The target is single-stranded DNA-binding protein from Pseudomonadota.

Target sequence: MLNEATFETFGPVRKVESGENGRKWLRLTIPVDRGYMDGDTKVERTTWFEAVCFRPKLIEVIERLNVKDRRVRIRGDIIVGTREFEGRQIRETTFEIDRLDLLDPKPRD

Starting minibinder sequence: QNFSEREIRFFIMMFRRMADDGDMDLKELKSLIKNVKNLIKVAEKKGDKEDVRYLKSILKKLEKRYDKLKKEEEQ

This is the structural model for those sequences.
Amino acid sequence: MLNEATFETFGPVRKVESGENGRKWLRLTIPVDRGYMDGDTKVERTTWFEAVCFRPKLIEVIERLNVKDRRVRIRGDIIVGTREFEGRQIRETTFEIDRLDLLDPKPRD
Amino acid sequence: QNFSEREIRFFIMMFRRMADDGDMDLKELKSLIKNVKNLIKVAEKKGDKEDVRYLKSILKKLEKRYDKLKKEEEQ
């Protein structure tokens, strides 16, 4: 366990983005269903959870797994960074992935 | 394709995060500087003056590190 706050979530991956802007990065977007019933009416609410990986070897693994539209579990660190701008501190929260597991691995075709 | 406001927010955070990496080499710094400059142009086109100022502060920090590291390699 890391010496910082951690997160773990799961769901289908709906977006995979990657690039190399200085260093390699990969971002995953996973919808978390927060819908509820208000009487007979379904109120749909989706939290689009975004997490980023900066670890090159893990990025290679994730790309090889071809995770788009597949269910995964991701784990990692909640990083609360502080940026200083014009004499003010602004807090930014980032979810950095250190582990990904496929929940329904496909041993077939 | 076109940068949405959400994408601009992500890239600003990412560039700041990478700018905090103390172990970047010259190749990585040069690439990051190029991409920060490109995002500044995008922010200028959108007229987002606060983003432009912040990105320029990141750029200045990166260029200072690049120059320092390049000077060290010449020794």
């Amino acid at each position: 366990m890391l010496n910082e706050a951690t997160f773990e979530t799961f769901g289908p991956v709906r977006k995979v983005e990657s690039g190399e802007n200085g260093r390699k990065w990969l971002r995953l977007t996973i919808p978390v269903d927060r819908g509820y019933m208000d009487g007979d009416t379904k109120v749909e609410r989706t939290t689009w959870f975004e997490a980023v990986c900066f670890r090159p070897k893990l990025i290679e693994v994730i790309e090889r797994l071809n995770v788009k539209d597949r269910r995964v579990r991701i784990r990692g660190d909640i990083i609360v960074g502080t940026r200083e701008f014009e004499g003010r501190q602004i807090r930014e929260t980032t979810f950095e992935i250190d582990r990904l597991d496929l929940l329904d691995p496909k041993p077939r075709d | 394709q076109n940068f949405s406001e959400r994408e601009i927010r992500f890239f600003i955070m990412m560039f700041r995060r990478m700018a905090d990496d103390g172990d970047m080499d010259l190749k990585e710094l040069k690439s990051l500087i190029k991409n920060v400059k490109n995002l500044i142009k995008v922010a200028e086109k959108k007229g987002d003056k606060e983003d432009v100022r912040y990105l320029k502060s990141i750029l200045k920090k990166l260029e200072k590190r690049y120059d320092k590291l390049k000077k060290e390699e010449e020794q």

All structures and binding effects here are computed predictions that would take experiments to confirm.

## Step 1: D21M

The binder's loop residue D21 forms a salt bridge with target R23. What happens when D21M removes the charge?

The predicted effect is positive, and D21M enters the working design. M21 lies against target R23 and F54, although binder E28 loses its packing on R23. Covering an aromatic ring is probably worth more here than an exposed salt bridge.

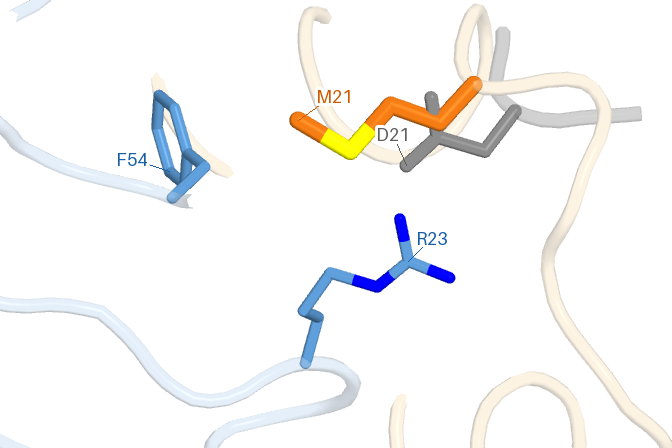
D21M beside target R23 and F54, with the old side chain in gray, the new one in orange and target residues in blue. Here and below, any dashes link polar atoms that lie close in one sampled model; the description keeps to bonds found in a majority of the models.

## Step 2: F10I, M13S and L32Y

Binder F10 and M13, in helix 1, touch the target's W25/R27 pair and T94 respectively, while L32 in helix 2 meets target G22. How do F10I, M13S and L32Y fare together?

Their predicted effect is strongly negative, leaving no reliable binding pose. Lost packing or crowding by tyrosine could be responsible, but the three cannot be separated.

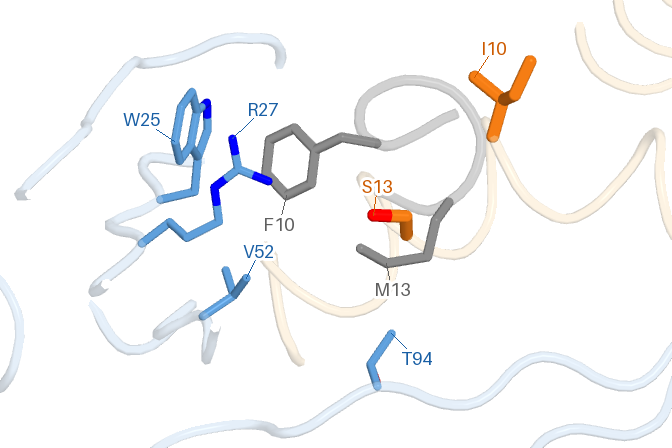
M13S and F10I overlaid on the earlier pose, with target W25, R27, V52 and T94.

## Step 3: Y54W

In helix 3, binder Y54 rests against target R83 and F85. Does the larger ring of Y54W help?

No, the predicted effect is negative, so tyrosine stays. Tryptophan keeps the R83 contact but loses F85, suggesting that its shape suits this patch less well.

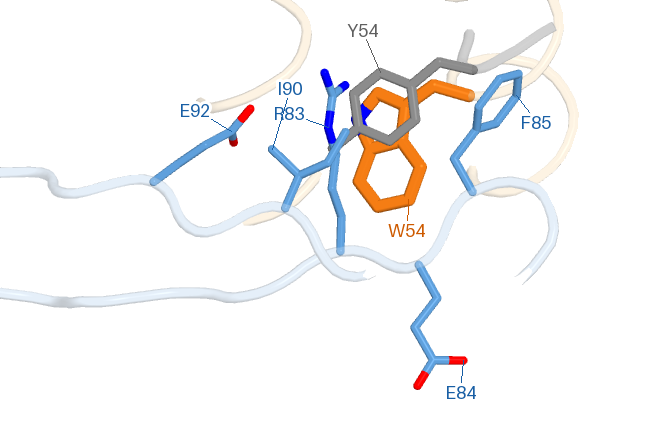
Y54W with target R83, E84, F85, I90 and E92.

## Step 4: D23Q

The binder's loop residue D23 holds target R23 through a salt bridge and a backbone hydrogen bond. What does the uncharged D23Q do?

It has a large negative predicted effect, and the binder can no longer be placed with confidence. The short, acidic side chain may be needed to secure the arginine or shape the loop.

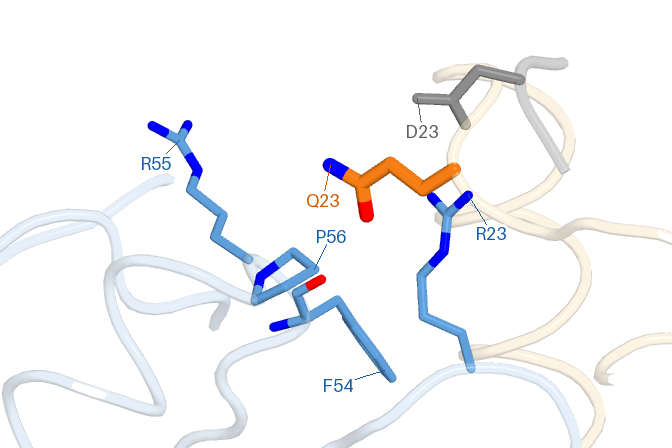
D23Q overlaid on the earlier pose, with target R23, F54, R55 and P56.

## Step 5: E28Y

Binder E28 pairs with target R23 from helix 2. Is E28Y, an aromatic ring in place of a salt bridge, a useful trade?

The predicted effect is sharply negative, with no dependable pose to inspect. Target R23 appears to favor acidic partners at both binder positions 23 and 28.

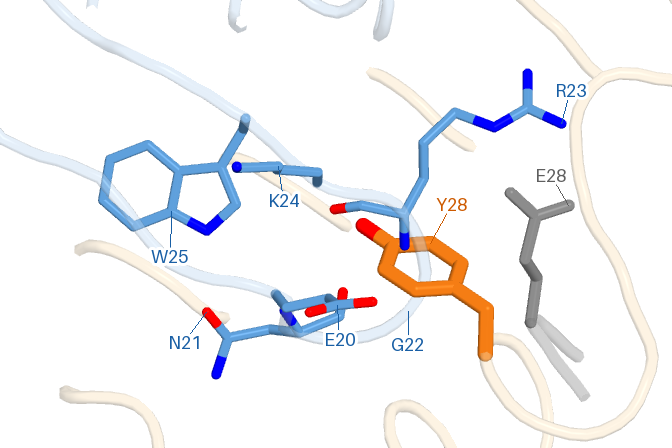
E28Y overlaid on the earlier pose, with target residues E20 through W25.

## Step 6: N35S

Binder N35, in helix 2, touches target N21 and hydrogen bonds to it. What comes of shortening it with N35S?

The substitution has a positive predicted effect and joins the working design. Serine keeps the hydrogen bond without the packing, and binder F11 gains contact with target W25. The smaller residue may let the neighboring surfaces settle together.

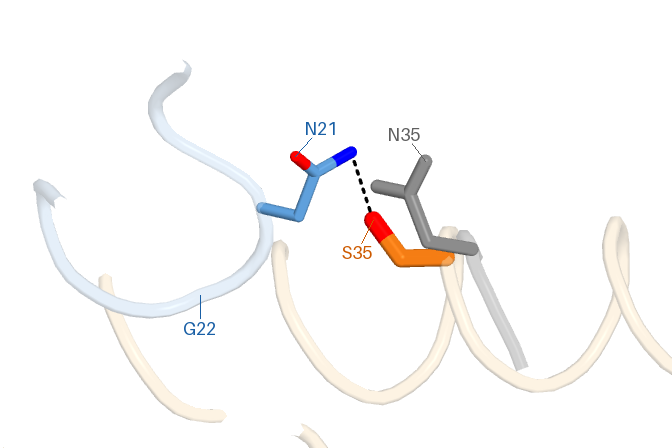
N35S beside target N21 and G22.

## Step 7: F10L

Binder F10 sits against target W25 and R27. Can leucine do the same job in F10L?

The prediction is a strongly negative effect, and no trustworthy pose emerges. Since leucine is also hydrophobic, the flat ring probably matters in itself: it offers a broad face to tryptophan and arginine.

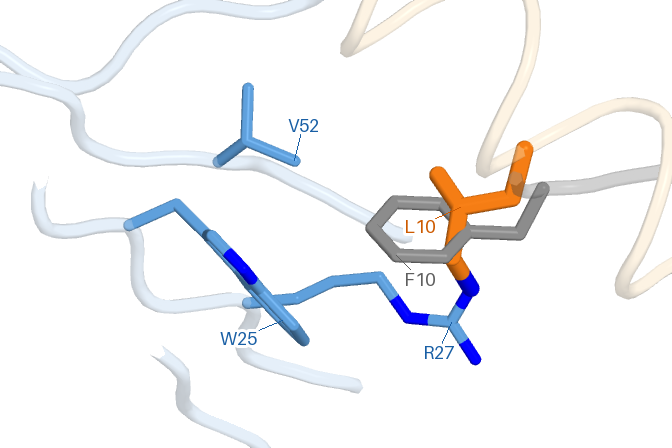
F10L with target W25, R27 and V52.

## Step 8: R17Y

In helix 1, binder R17 lies along target F54 and I79 and forms a salt bridge with target E96. How does R17Y compare?

Its predicted effect is negative. Tyrosine touches all three residues and hydrogen bonds to E96. Elsewhere, binder M14 gains contact with target N21, and binder R53 loses its packing on target E86. A neutral hydrogen bond seems a poor replacement for the charge pair.

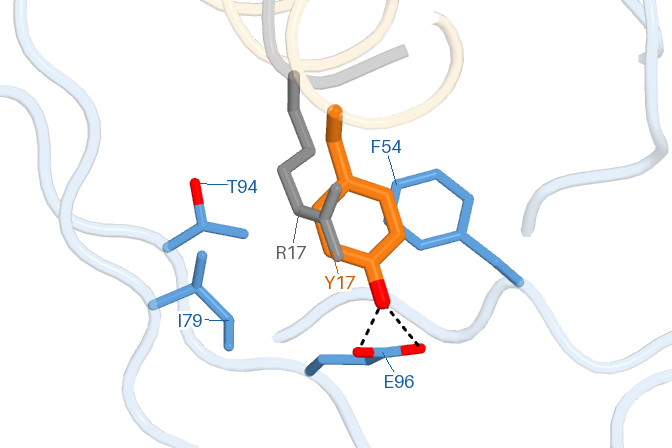
R17Y with target F54, I79, T94 and E96.

## Step 9: M14I

Binder M14 reaches from helix 1 to target W25 and F54. What changes with the branched side chain of M14I?

The predicted effect is about neutral, and methionine stays. Isoleucine keeps F54 and swaps W25 for target V52, while binder L32 loses contact with target G22. These gains and losses may roughly cancel.

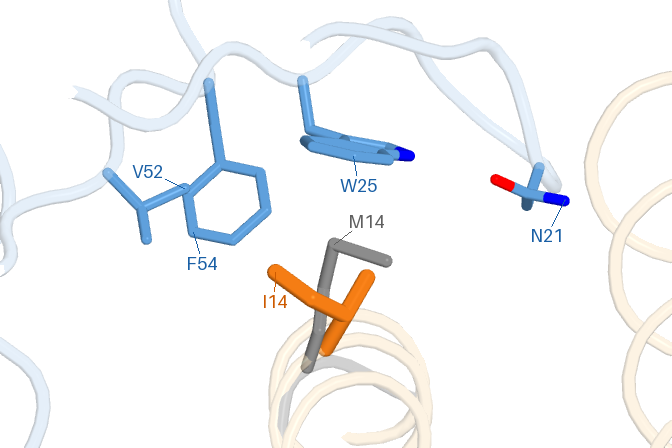
M14I with target N21, W25, V52 and F54.

## Step 10: F10V, F15M and E50D

Binder F10 contacts target W25 and R27, and F15, also in helix 1, touches target N21. The binder's E50, in helix 3, forms a salt bridge with target R88. What follows from F10V, F15M and E50D?

A large negative effect is predicted, and the binding pose is uncertain. Given step 7, losing the F10 ring could be enough, though the other substitutions may contribute.

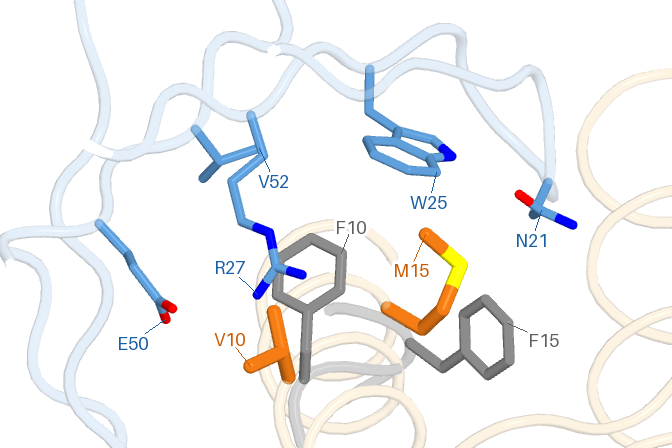
F10V and F15M overlaid on the earlier pose, with target N21, W25, R27, E50 and V52.

## Step 11: F10Y, F15L and E28K

F10Y adds a hydroxyl to the binder ring facing target W25 and R27. F15L replaces the ring on target N21, and E28K reverses a charge paired with target R23. How does this combination do?

The predicted effect is heavily negative, with no convincing pose. Repulsion between lysine and target R23 is plausible, but either ring substitution could share the blame.

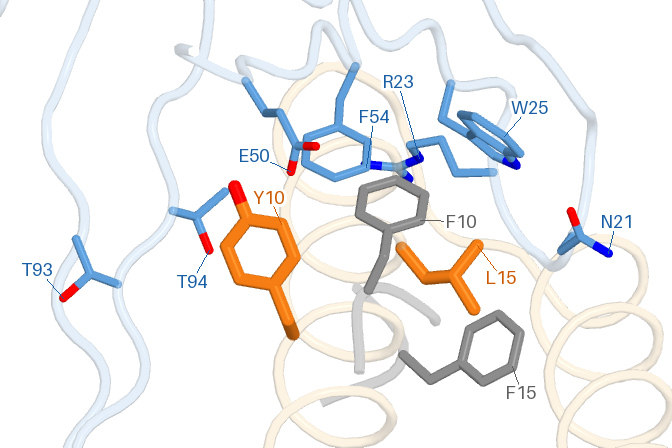
F10Y and F15L overlaid on the earlier pose, with target residues including N21, R23, W25 and F54.

## Step 12: M18F, S31G and L32I

Binder M18, in helix 1, touches target N21, G22, R23, W25 and F54. In helix 2, binder S31 hydrogen bonds to the backbone of target G22, which binder L32 also touches. Where do M18F, S31G and L32I lead?

Together they have a positive predicted effect, and all three enter the working design. F18 concentrates on target R23 and F54, G31 only grazes target N21 and G22, and I32 meets target G22 and R23.

Binder F10, M13 and M14 gain contacts with target V52, F54 and N21 respectively, while binder R16, M21 and M24 lose packing on target E92, R23 and G22. Helix 1 may be seated better, but no single substitution can take the credit.

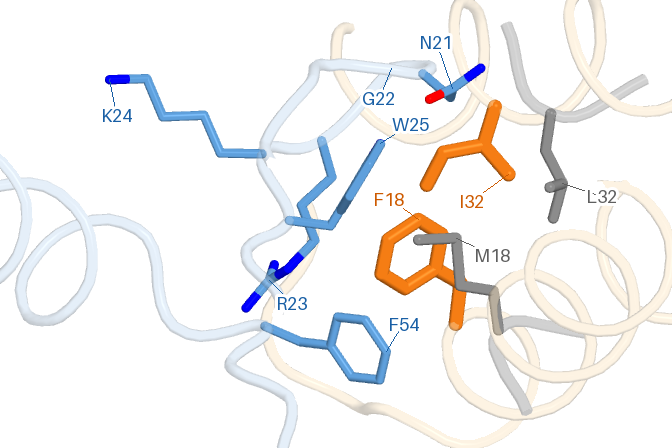
M18F and L32I with target N21 through W25 and F54.

## Step 13: F11E

Binder F11, in helix 1, leans on target W25. What if F11E puts an acid there?

The predicted effect comes out negative. Glutamate loses W25 and merely brushes target N21, probably because a charged group cannot replace the nonpolar contact between rings.

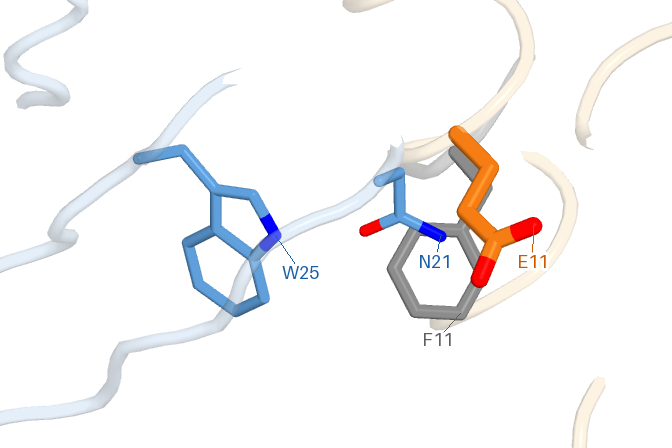
F11E beside target N21 and W25.

## Step 14: R9S, F10W and I32W

In helix 1, binder R9 sits near the like-charged target R83. Binder F10 covers target W25, R27 and V52, and binder I32 meets target G22 and R23. Do R9S, F10W and I32W improve the fit?

No, their predicted effect is strongly negative, and the pose is unresolved. Two bulky tryptophans may crowd the interface, masking any relief from charge repulsion.

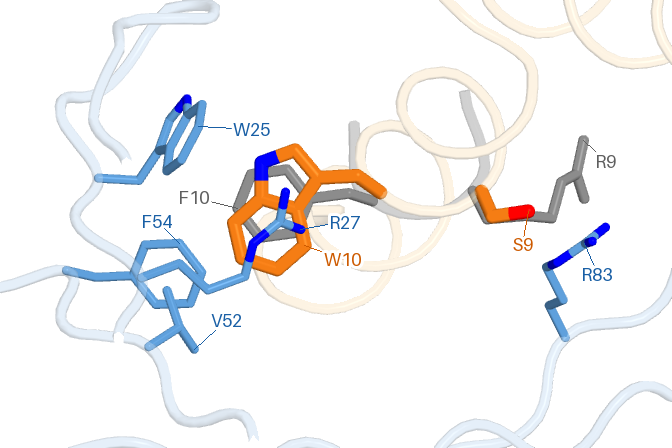
F10W and R9S with target W25, R27, V52, F54 and R83.

## Step 15: F18Q, M21F and G31S

Binder F18 contacts target R23 and F54, binder M21 also touches F54, and binder G31 skims target N21 and G22. What do F18Q, M21F and G31S bring?

They bring a large negative predicted effect and no reliable pose. Polar glutamine may leave target F54 poorly covered, although added bulk at the other two positions could also matter.

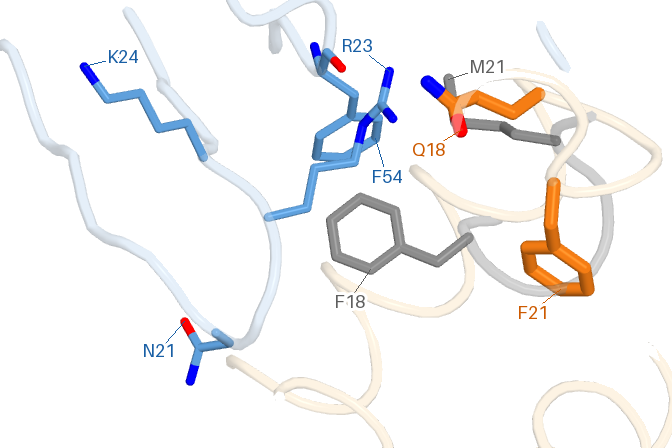
F18Q and M21F overlaid on the earlier pose, with target N21, R23, K24 and F54.

## Step 16: R6K, E50F and Y54F

Binder R6, in helix 1, forms salt bridges with target E17 and E50, close to the target's positive K15 and R27. The binder's own E50 touches target F85, and its Y54 touches target R83. How do R6K, E50F and Y54F play out?

Little net effect is predicted, so the working design stands. K6 avoids the like charges but keeps only the bridge to target E50. Both new rings reach target F85 and I90, with binder F50 also touching target R88 and binder F54 keeping target R83. The extra packing may simply offset the lost salt bridge.

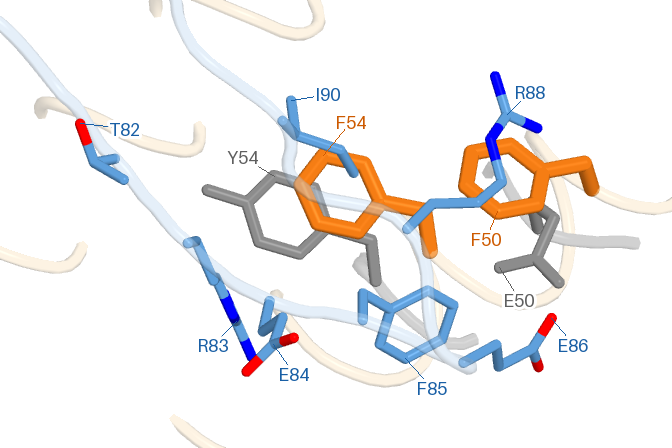
E50F and Y54F with target residues including R83, F85, R88 and I90.

## Step 17: F18R

Binder F18 rests on target R23 and F54. Does the long, charged side chain of F18R suit this spot?

The effect is predicted to be strongly negative, and the binder's placement becomes uncertain. Arginine likely sacrifices hydrophobic packing while bringing a positive charge next to target R23.

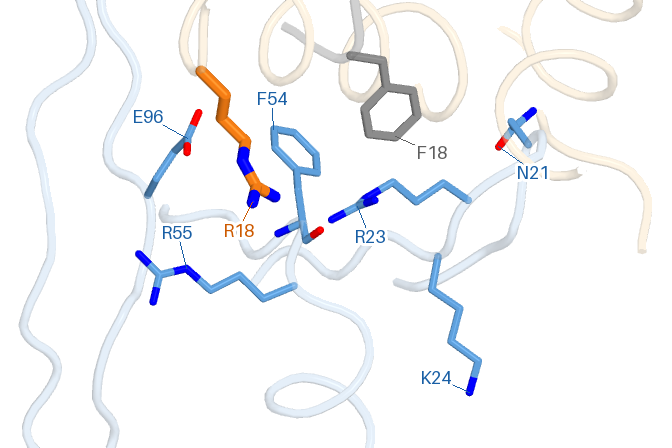
F18R overlaid on the earlier pose, with target residues including R23, K24, F54 and R55.

## Step 18: M24L

The binder's loop residue M24 lies against target R23. Does M24L make a difference?

Hardly: the predicted effect is essentially neutral, and M24 is kept. Leucine maintains the contact, though binder I32 loses its own with R23. Either hydrophobic side chain seems adequate.

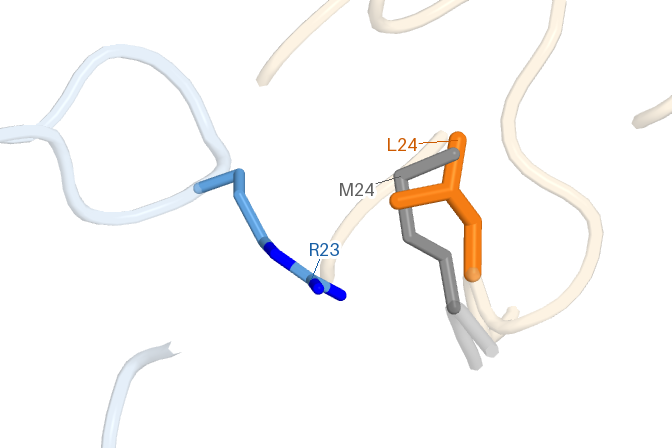
M24L beside target R23.

## Step 19: F15M

Binder F15 covers target N21. What does F15M do on its own?

It has a negative predicted effect. Methionine scarcely reaches N21. Binder M21 regains target R23, but binder M13 and I32 lose target F54 and R23 respectively. The rigid ring may help keep the surrounding interface aligned.

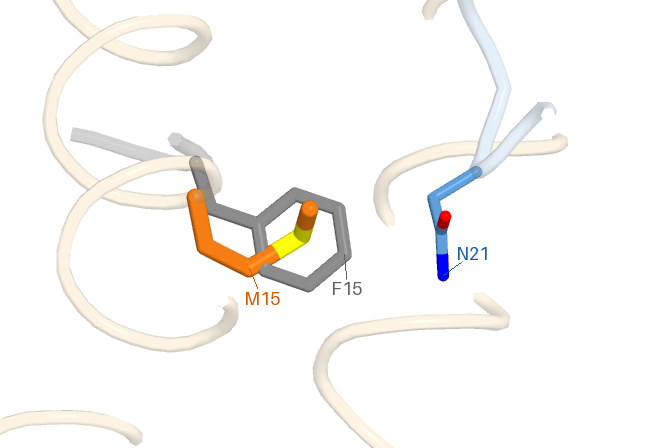
F15M beside target N21.

## What this target wants

The best design is the one from step 12, carrying M18F, D21M, S31G, L32I and N35S. Relative to the start, their combined predicted effect is strongly positive, and the interface is modelled with confidence.

Final sequence: QNFSEREIRFFIMMFRRFADMGDMDLKELKGIIKSVKNLIKVAEKKGDKEDVRYLKSILKKLEKRYDKLKKEEEQ

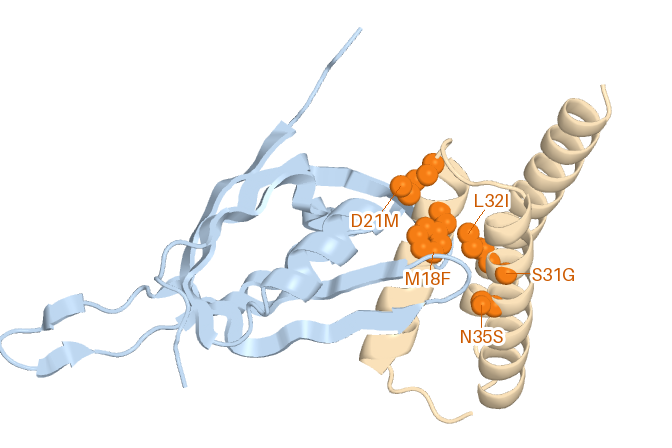
The final complex, with the target in pale blue, the binder in pale orange and side chains that differ from the start as orange spheres.

The predictions favor a hydrophobic, aromatic face on helix 1, laid across target W25, V52 and F54. Binder F10 is particularly sensitive, since even leucine fails to replace it, and phenylalanine is also preferred at 11 and 15. Binder positions 18 and 21 do well with hydrophobic side chains over target F54, while 14 and 24 tolerate conservative hydrophobic swaps.

Around this patch, the predictions favor specific charge pairs: binder D23 and E28 with target R23, and binder R17 with target E96. Near target N21 and G22, a small serine suits binder position 35, while G31 and I32 are supported only as a set with F18.

On the binder, they argue against charges such as glutamate at 11 or arginine at 18, tryptophan at 54, and breaking those three salt bridges. Extra aromatic packing from helix 3 shows no clear predicted gain in the combination tried.